# Reshaping a minibinder against a DUF3106 domain-containing protein

The binder covers a broad, mostly helical surface of a DUF3106 domain-containing protein from Gammaproteobacteria. Leucines and phenylalanines lie there among polar and charged side chains, and several loops complete the site.

Target sequence: MKFFGLLLFFIAYTTQVFANDCLYQRFETYANLQVEWQKDFTELIVSKFPELSDVAERNKKQQLALIRQRFVAFSIYLKTSPEKIQRQKAINQWVDLSPEVKEDLSLKYPEFKNALEKVNSFKAMPSHKDGEKLREILRTEIVPSHEFTGRLETFNSNVETLNDGSCR

The starting binder has 75 residues and three helices: DEELLEELKELFDFAEEYLDKYKDPSEFDQEDIGIFAEIVKKFAKKFGIELSKKEFYLYVEMVKMIFSVFLFFKN

Co-folded model of the target and the binder:
């Protein structure tokens, strides 16, 4: 009886550890898909408009900082407050980053403060001289193209496979 | 798909009009995904479009991309 009860406790404990590993791997995969999308998007812009490489790279770096900030917040919640991960929603909604949440995490966790400061450094930069040109070519050349829509659909389909899985 | 291209052009224009309401990029928090979802819902309502779950998330990612470029490079 005691041996069998101890075995059931061990099985239940290891199941929770594997569930947290599953959530971590799934959210890490999501973060990696977002990074690859930003690389693909930037490469598409630069391949067609090499004169825009500087502004396109700045946008990529800013988006990578945002992706990392959310991953850091996820990692903190997974360890400290897993009930704050909104697991029943689509993966892009698992982590709430309202101003109140960002303030709280920044005060408590140096690693989140550092990630937030990186994001804020991009917000503090002056407007890029090529920003309006990038805006115009996105409207007229990139978005209304099969190359862009095909890549966006591929990214979205890969993310949807993460929403279909279960960590229980 | 030609219909998807035309809808994405319309979504782009709709999102641009929405963006023009904001003078300060800090008023729009890219970290708050709910804002982009609301924009897509308003777009669908305006044009009488029913979006599947997959289409809805595609359009949210499109709006996020538009905002990333316009809010941080707007003069």
């Amino acid at each position: 009886m005691k041996f069998f009860g101890l075995l059931l406790f061990f099985i239940a404990y290891t199941t929770q550890v594997f569930a947290n590993d599953c959530l971590y791997q799934r959210f890490e995969t999501y973060a990696n898909l977002q990074v690859e999308w930003q690389k693909d998007f930037t490469e598409l812009i630069v391949s067609k408009f090499p004169e825009l490489s500087d502004v396109a790279e700045r946008n990529k770096k800013q988006q990578l900082a945002l992706i990392r900030q959310r991953f850091v917040a996820f990692s903190i919640y997974l360890k400290t407050s897993p009930e704050k991960i909104q697991r029943q929603k689509a993966i892009n909604q698992w982590v709430d980053l309202s101003p109140e949440v960002k303030e709280d995490l920044s005060l408590k966790y140096p690693e989140f403060k550092n990630a937030l400061e990186k994001v804020n450094s991009f917000k503090a930069m002056p407007s890029h001289k090529d920003g309006e040109k990038l805006r115009e070519i996105l409207r007229t050349e990139i978005v209304p193209s099969h190359e862009f829509t095909g890549r966006l659909e591929t990214f979205n389909s890969n993310v949807e496979t993460l929403n279909d899985g279960s960590c229980r | 798909d030609e219909e998807l291209l035309e809808e994405l052009k319309e979504l782009f224009d709709f999102a641009e009009e929405y963006l023009d309401k904001y003078k300060d990029p800090s008023e729009f928090d890219q970290e708050d995904i709910g804002i982009f979802a609301e924009i897509v819902k308003k777009f669908a309502k305006k044009f009488g479009i029913e979006l599947s779950k997959k289409e809805f998330y595609l359009y949210v990612e499109m709006v996020k991309m538009i905002f990333s470029v316009f809010l941080f490079f707007k003069n």

All structures and binding effects here are computed with a model, not measured. Each trial makes one or two swaps in the parent sequence, the best binder so far. Swaps are carried forward only when they improve on it.

## Trial 1: L58->R

The swap L58->R, in helix 3, leaves the modelled interaction about the same. Leucine rests against target L152, E153 and N156, whereas arginine only grazes N156. The binder shifts and its L8 reaches target F148 and L152, which may offset the lost packing.

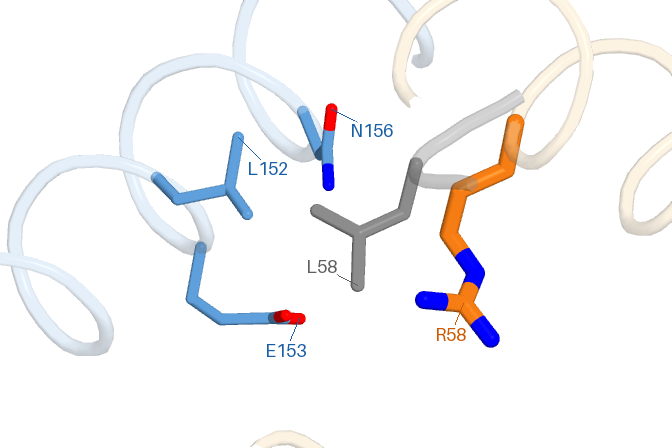
L58->R beside target L152, E153 and N156, with the old side chain gray, the new one orange and target residues blue. These views use one predicted model apiece and draw its polar contacts as dashes; the description keeps to bonds found in a majority of the models.

## Trial 2: K9->L and K54->T

With K9->L in helix 1 and K54->T in helix 3, the design comes out behind in the prediction. Position 9 moves from target P144 to R139 as the binder shifts. Threonine meets target E160 and N163 but lacks the hydrogen bonds K54 makes to target N156 and S157. Either swap could be responsible.

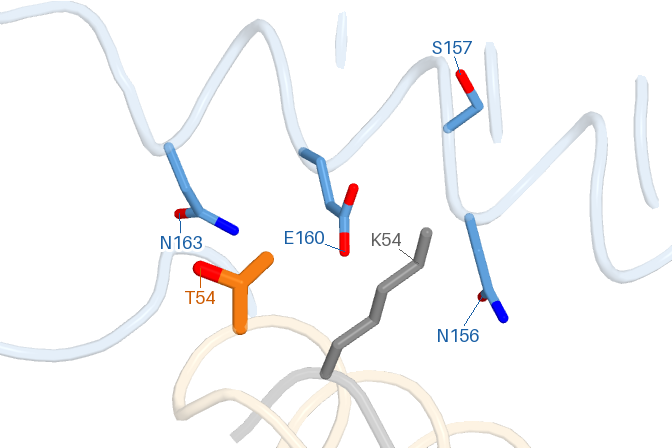
K54->T with target N156, S157, E160 and N163.

## Trial 3: I33->P and L58->Y

Pairing I33->P in helix 2 with L58->Y weakens the modelled interaction. Proline touches target Q93 instead of N92, and tyrosine gives up target L152. Hydrogen bonds from binder Q30 to target Q63 and binder K54 to target N156 also disappear. Proline's constrained backbone or tyrosine's bulk may be unsettling nearby residues.

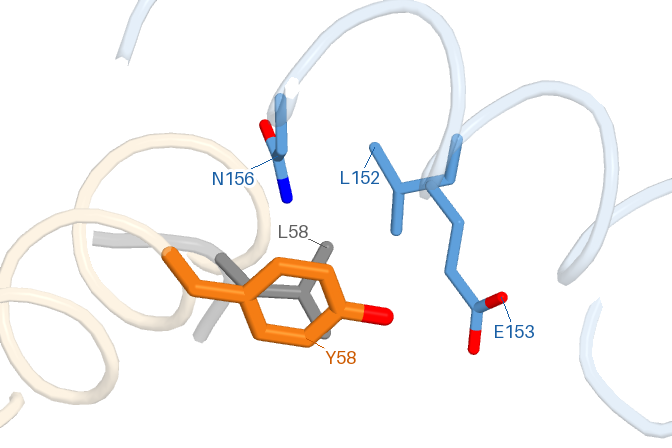
L58->Y with target L152, E153 and N156.

## Trial 4: L5->I and Y57->R

The swaps L5->I in helix 1 and Y57->R in helix 3 strengthen the modelled interaction, and both enter the parent sequence. Isoleucine keeps target P144, H146 and T149, losing S145. Where tyrosine leans on target A90, arginine forms a salt bridge with target E160. This charge pair is a plausible source of the gain, though the trial does not separate the swaps.

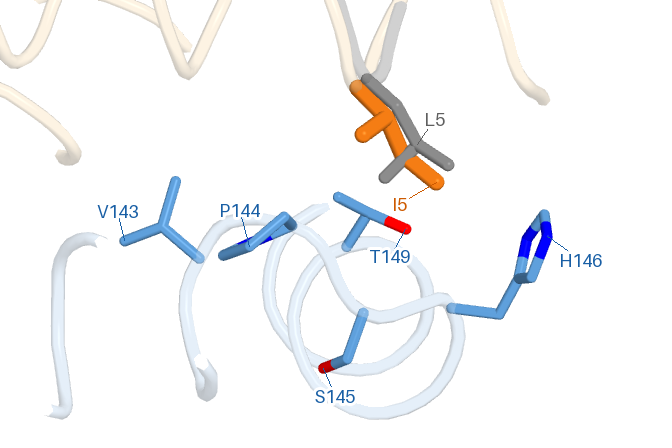
L5->I with target V143, P144, S145, H146 and T149.

## Trial 5: K54->L and S68->Q

Two helix 3 swaps, K54->L and S68->Q, put the design far behind in the prediction. In the parent sequence, K54 makes a backbone hydrogen bond to target N156 and lies against E160, while binder S68 bonds to target N59. The variant cannot be placed reliably on the target, so its contacts offer no explanation.

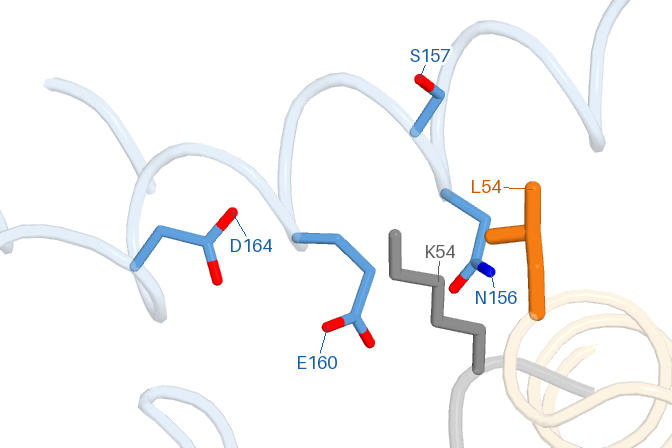
K54->L with target N156, S157, E160 and D164.

## Trial 6: K64->R and V69->T

When helix 3 takes K64->R and V69->T, the modelled interaction gets weaker. Lysine only brushes target Q34, but arginine brings its positive charge near target R70. Valine nestles against target L134, R135 and L138, while the similarly sized, more polar threonine keeps only L138. Repulsion and lost hydrophobic packing may both contribute.

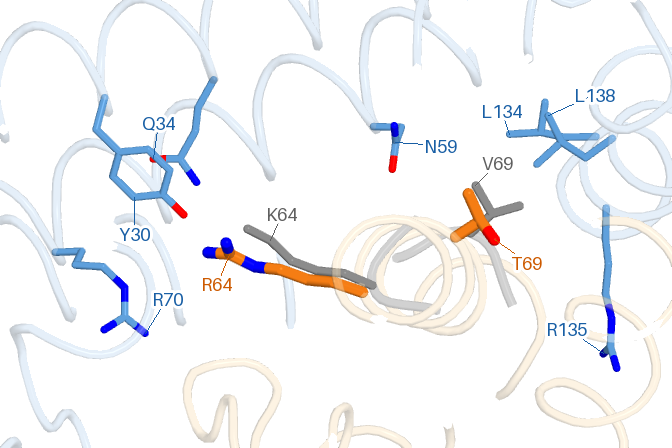
V69->T and K64->R with target residues including Q34, R70, L134, R135 and L138.

## Trial 7: E2->Q and R57->Y

Combining E2->Q in helix 1 with the reversal R57->Y gives a weaker modelled interaction. Position 2 skims target H146 in either form. Tyrosine, however, cannot keep the salt bridge to target E160 and makes only glancing contact there. This supports the inference that a positive charge suits position 57.

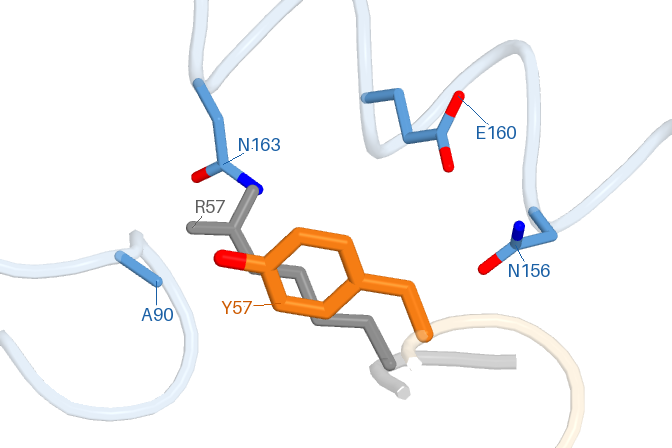
R57->Y with target A90, N156, E160 and N163.

## Trial 8: K9->L

On its own, K9->L comes out far behind in the prediction. Lysine lies against target P144, whereas leucine settles on R139 and the binder shifts. Binder D24 gains a salt bridge to target K123, but binder D29 loses its bridge to target K102, and helix 1 lets go of target H146 and E153. The cost may lie in this wider rearrangement.

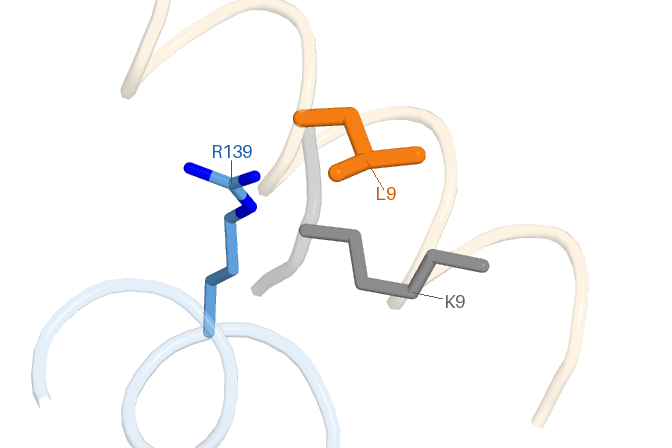
K9->L near target R139, with the old binder laid onto the new pose.

## Trial 9: F73->S

Near the end of helix 3, F73->S makes the modelled interaction stronger and joins the parent sequence. The ring contacts target V55 and G131. Serine instead fits against target G131, E132 and R135, and hydrogen-bonds to R135. A small hydroxyl appears to suit this charged patch better than a large hydrophobic ring.

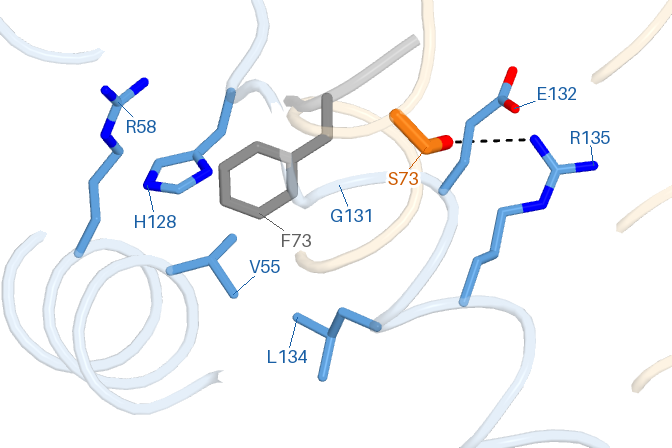
F73->S with target residues including V55, G131, E132 and R135.

## Trial 10: I33->M and S68->R

The design carrying I33->M and S68->R falls behind in the prediction. Methionine keeps target N92 but loses Q93. Arginine trades serine's hydrogen bond to target N59 for one to Q63, and binder Q30 loses its own bond to that glutamine. The longer side chain may compete for an occupied partner, although methionine could share the blame.

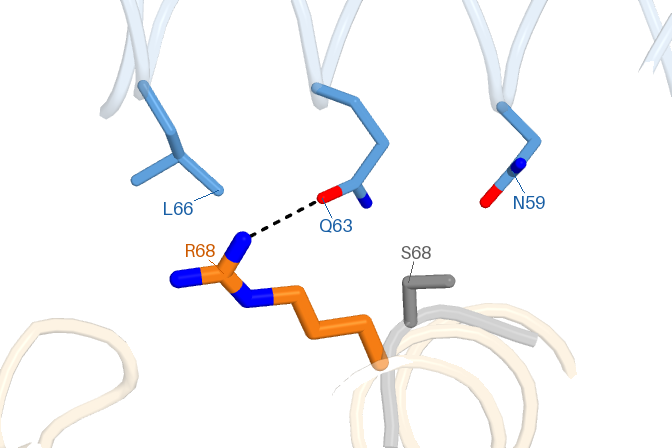
S68->R with target N59, Q63 and L66.

## Trial 11: A37->Q

In helix 2, A37->Q leaves the prediction essentially level. Alanine has no consistent contact with the target, and glutamine only just reaches target Q93. Binder E31 loses its packing against target K102, with no evident net cost.

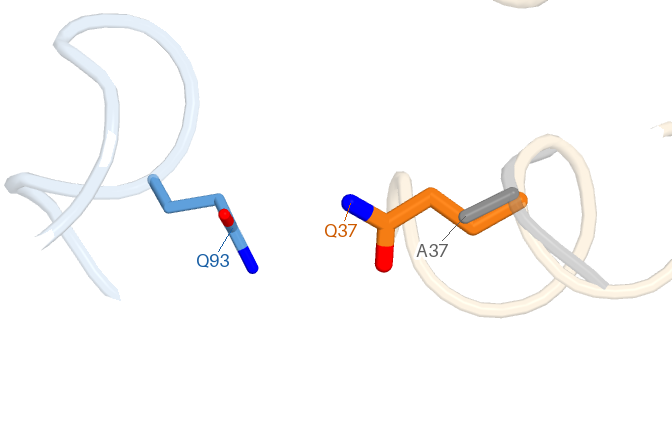
A37->Q beside target Q93.

## Trial 12: K54->A

After the single swap K54->A, the modelled interaction is much weaker. K54 hydrogen-bonds to target N156 and S157 and stretches along E160, while alanine scarcely reaches N156. The binder shifts, and helix 1 loses contacts with target H146 and E153. The contacts of position 54 therefore seem to help seat the whole binder.

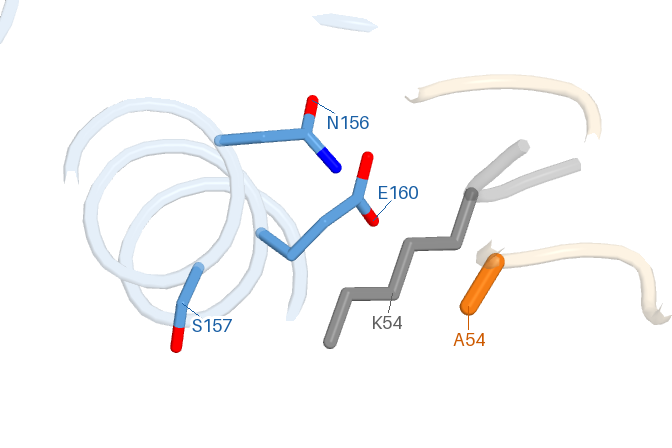
K54->A with target N156, S157 and E160.

## Trial 13: A37->Q and F72->L

Together, A37->Q and the helix 3 swap F72->L come out ahead in the prediction, and both are kept. Glutamine again grazes target Q93. Leucine loses target Q62 but retains R58, N59 and the bond between its backbone and that of target H128. Nearby, binder N75 exchanges with K74 as the hydrogen-bond partner of target S127. Since A37->Q alone is neutral, the gain probably depends on F72->L, perhaps because a smaller side chain fits more easily.

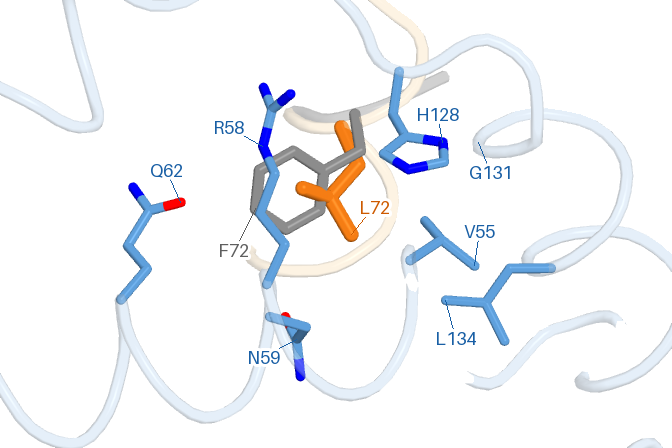
F72->L with target residues including R58, N59, Q62 and H128.

## Trial 14: K9->L and K54->W

The pair K9->L and K54->W roughly ties with the parent sequence in the prediction. This time leucine keeps target P144 while adding R139 and V143. Tryptophan preserves the hydrogen bonds to target N156 and S157 and lies against E153 and E160. Neither lysine is thus indispensable, and keeping their contacts may matter more than keeping their charge.

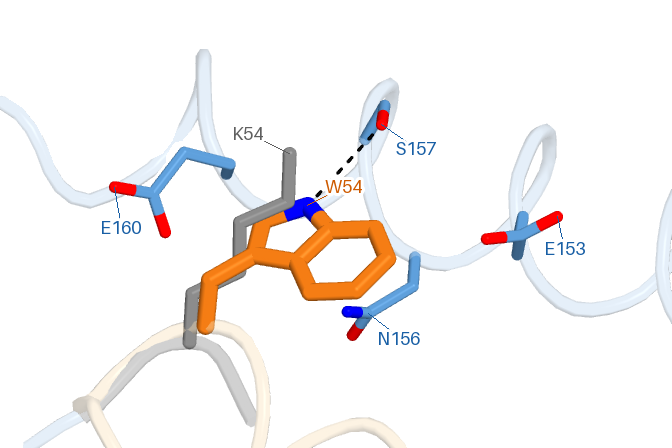
K54->W with target E153, N156, S157 and E160.

## Trial 15: F12->H and E16->V

Placing F12->H and E16->V in helix 1 makes little difference to the modelled interaction. Histidine holds target L138 and R139 but not V143, and valine forfeits the salt bridge to target R135. A new bridge from binder D13 to target R139 may compensate.

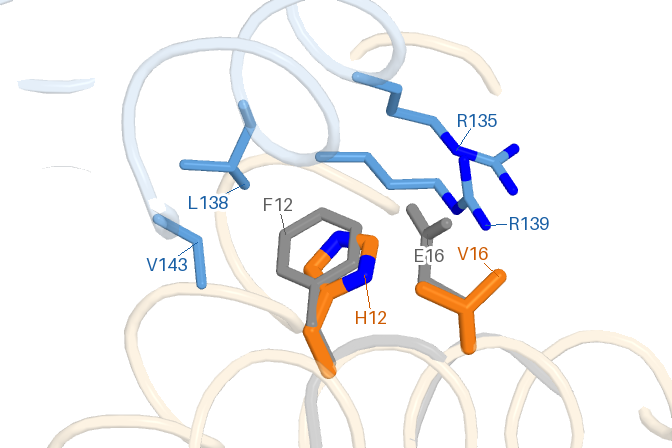
F12->H and E16->V with target R135, L138, R139 and V143.

## Trial 16: F12->H and E31->D

With F12->H and the loop swap E31->D, the prediction holds about steady. Histidine again loses target V143. The shorter aspartate gives up some packing, including target L66, and bridges to target R70 and K102 instead of K102 and K123. This basic patch apparently offers partners for either acid.

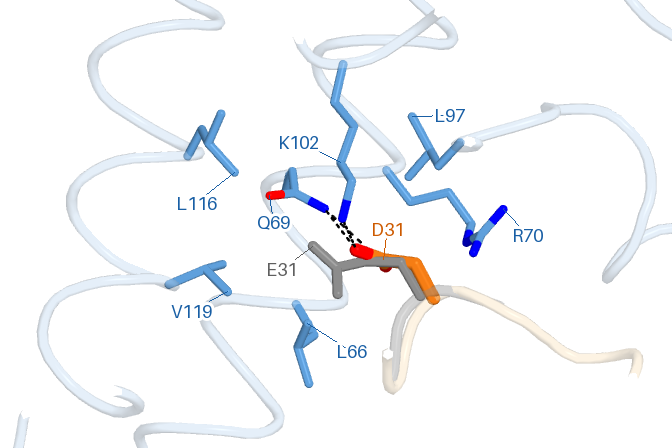
E31->D with target residues including L66, Q69, R70, L97 and K102.

## Trial 17: E31->D and M62->F

Joining E31->D to M62->F in helix 3 leaves the modelled interaction much as it is. Aspartate again pairs with target R70 and K102. Phenylalanine meets target V143, F148 and L152 just as methionine does, suggesting that this hydrophobic patch accepts either shape.

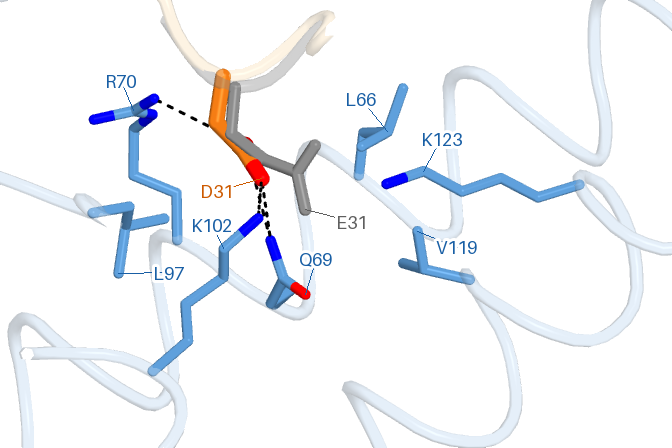
E31->D with target residues including Q69, R70, K102 and K123.

## Trial 18: L8->I

The helix 1 swap L8->I comes out behind in the prediction. Isoleucine keeps target T149 and adds V143, while the distant binder N75 loses its hydrogen bond to target S127. The local contacts do not explain the decline, though isoleucine's branching near the backbone generally suits helices less well.

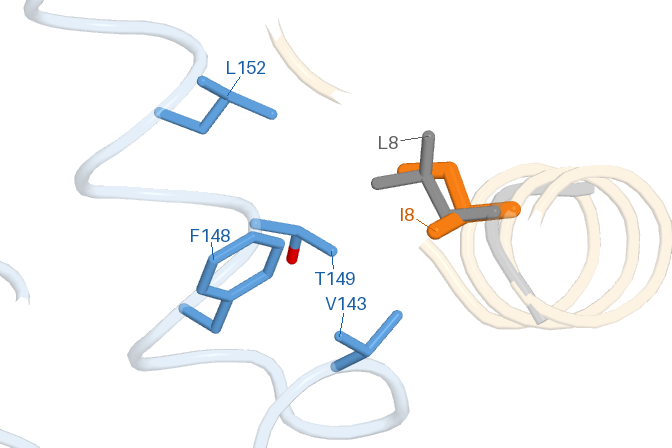
L8->I with target V143, F148, T149 and L152.

## What this target wants from a binder

The best design is that of trial 13, which carries L5->I, A37->Q, Y57->R, F72->L and F73->S. It comes out far ahead of the start in the prediction, and its interface is modelled with confidence.

Final sequence: DEELIEELKELFDFAEEYLDKYKDPSEFDQEDIGIFQEIVKKFAKKFGIELSKKEFRLYVEMVKMIFSVFLLSKN

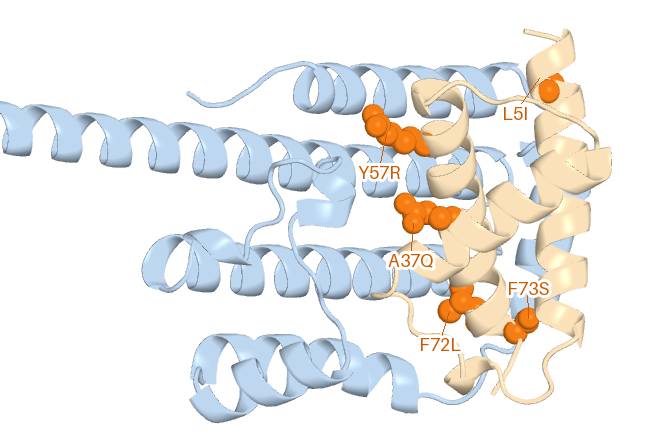
The final complex, with the target pale blue, the binder pale orange and side chains that differ from the start as orange spheres.

The predictions favor a helix 3 with a hydrophobic face: binder L58, M62, M65 and V69 cover a surface that includes target F41, L134, L138, F148 and L152. At one end, they favor arginine at binder position 57, opposite target E160, and a long side chain at 54 that preserves the backbone bond to target N156. At the other, they favor serines at binder positions 68 and 73, bonding to target N59 and R135, with leucine at 72.

Beyond that helix, the favored designs place an acid at binder position 31, facing target K102, and keep binder I5, L8 and K9 along the target stretch from P144 to T149. Binder positions 12, 16, 37 and 62 tolerate the swaps tried.

The clearest swaps to avoid are K54->A, K9->L on its own, and L8->I. Paired trials also cast doubt on proline or methionine at binder position 33, tyrosine at 58, arginine at 64, long side chains at 68 and threonine at 69, without isolating their separate costs.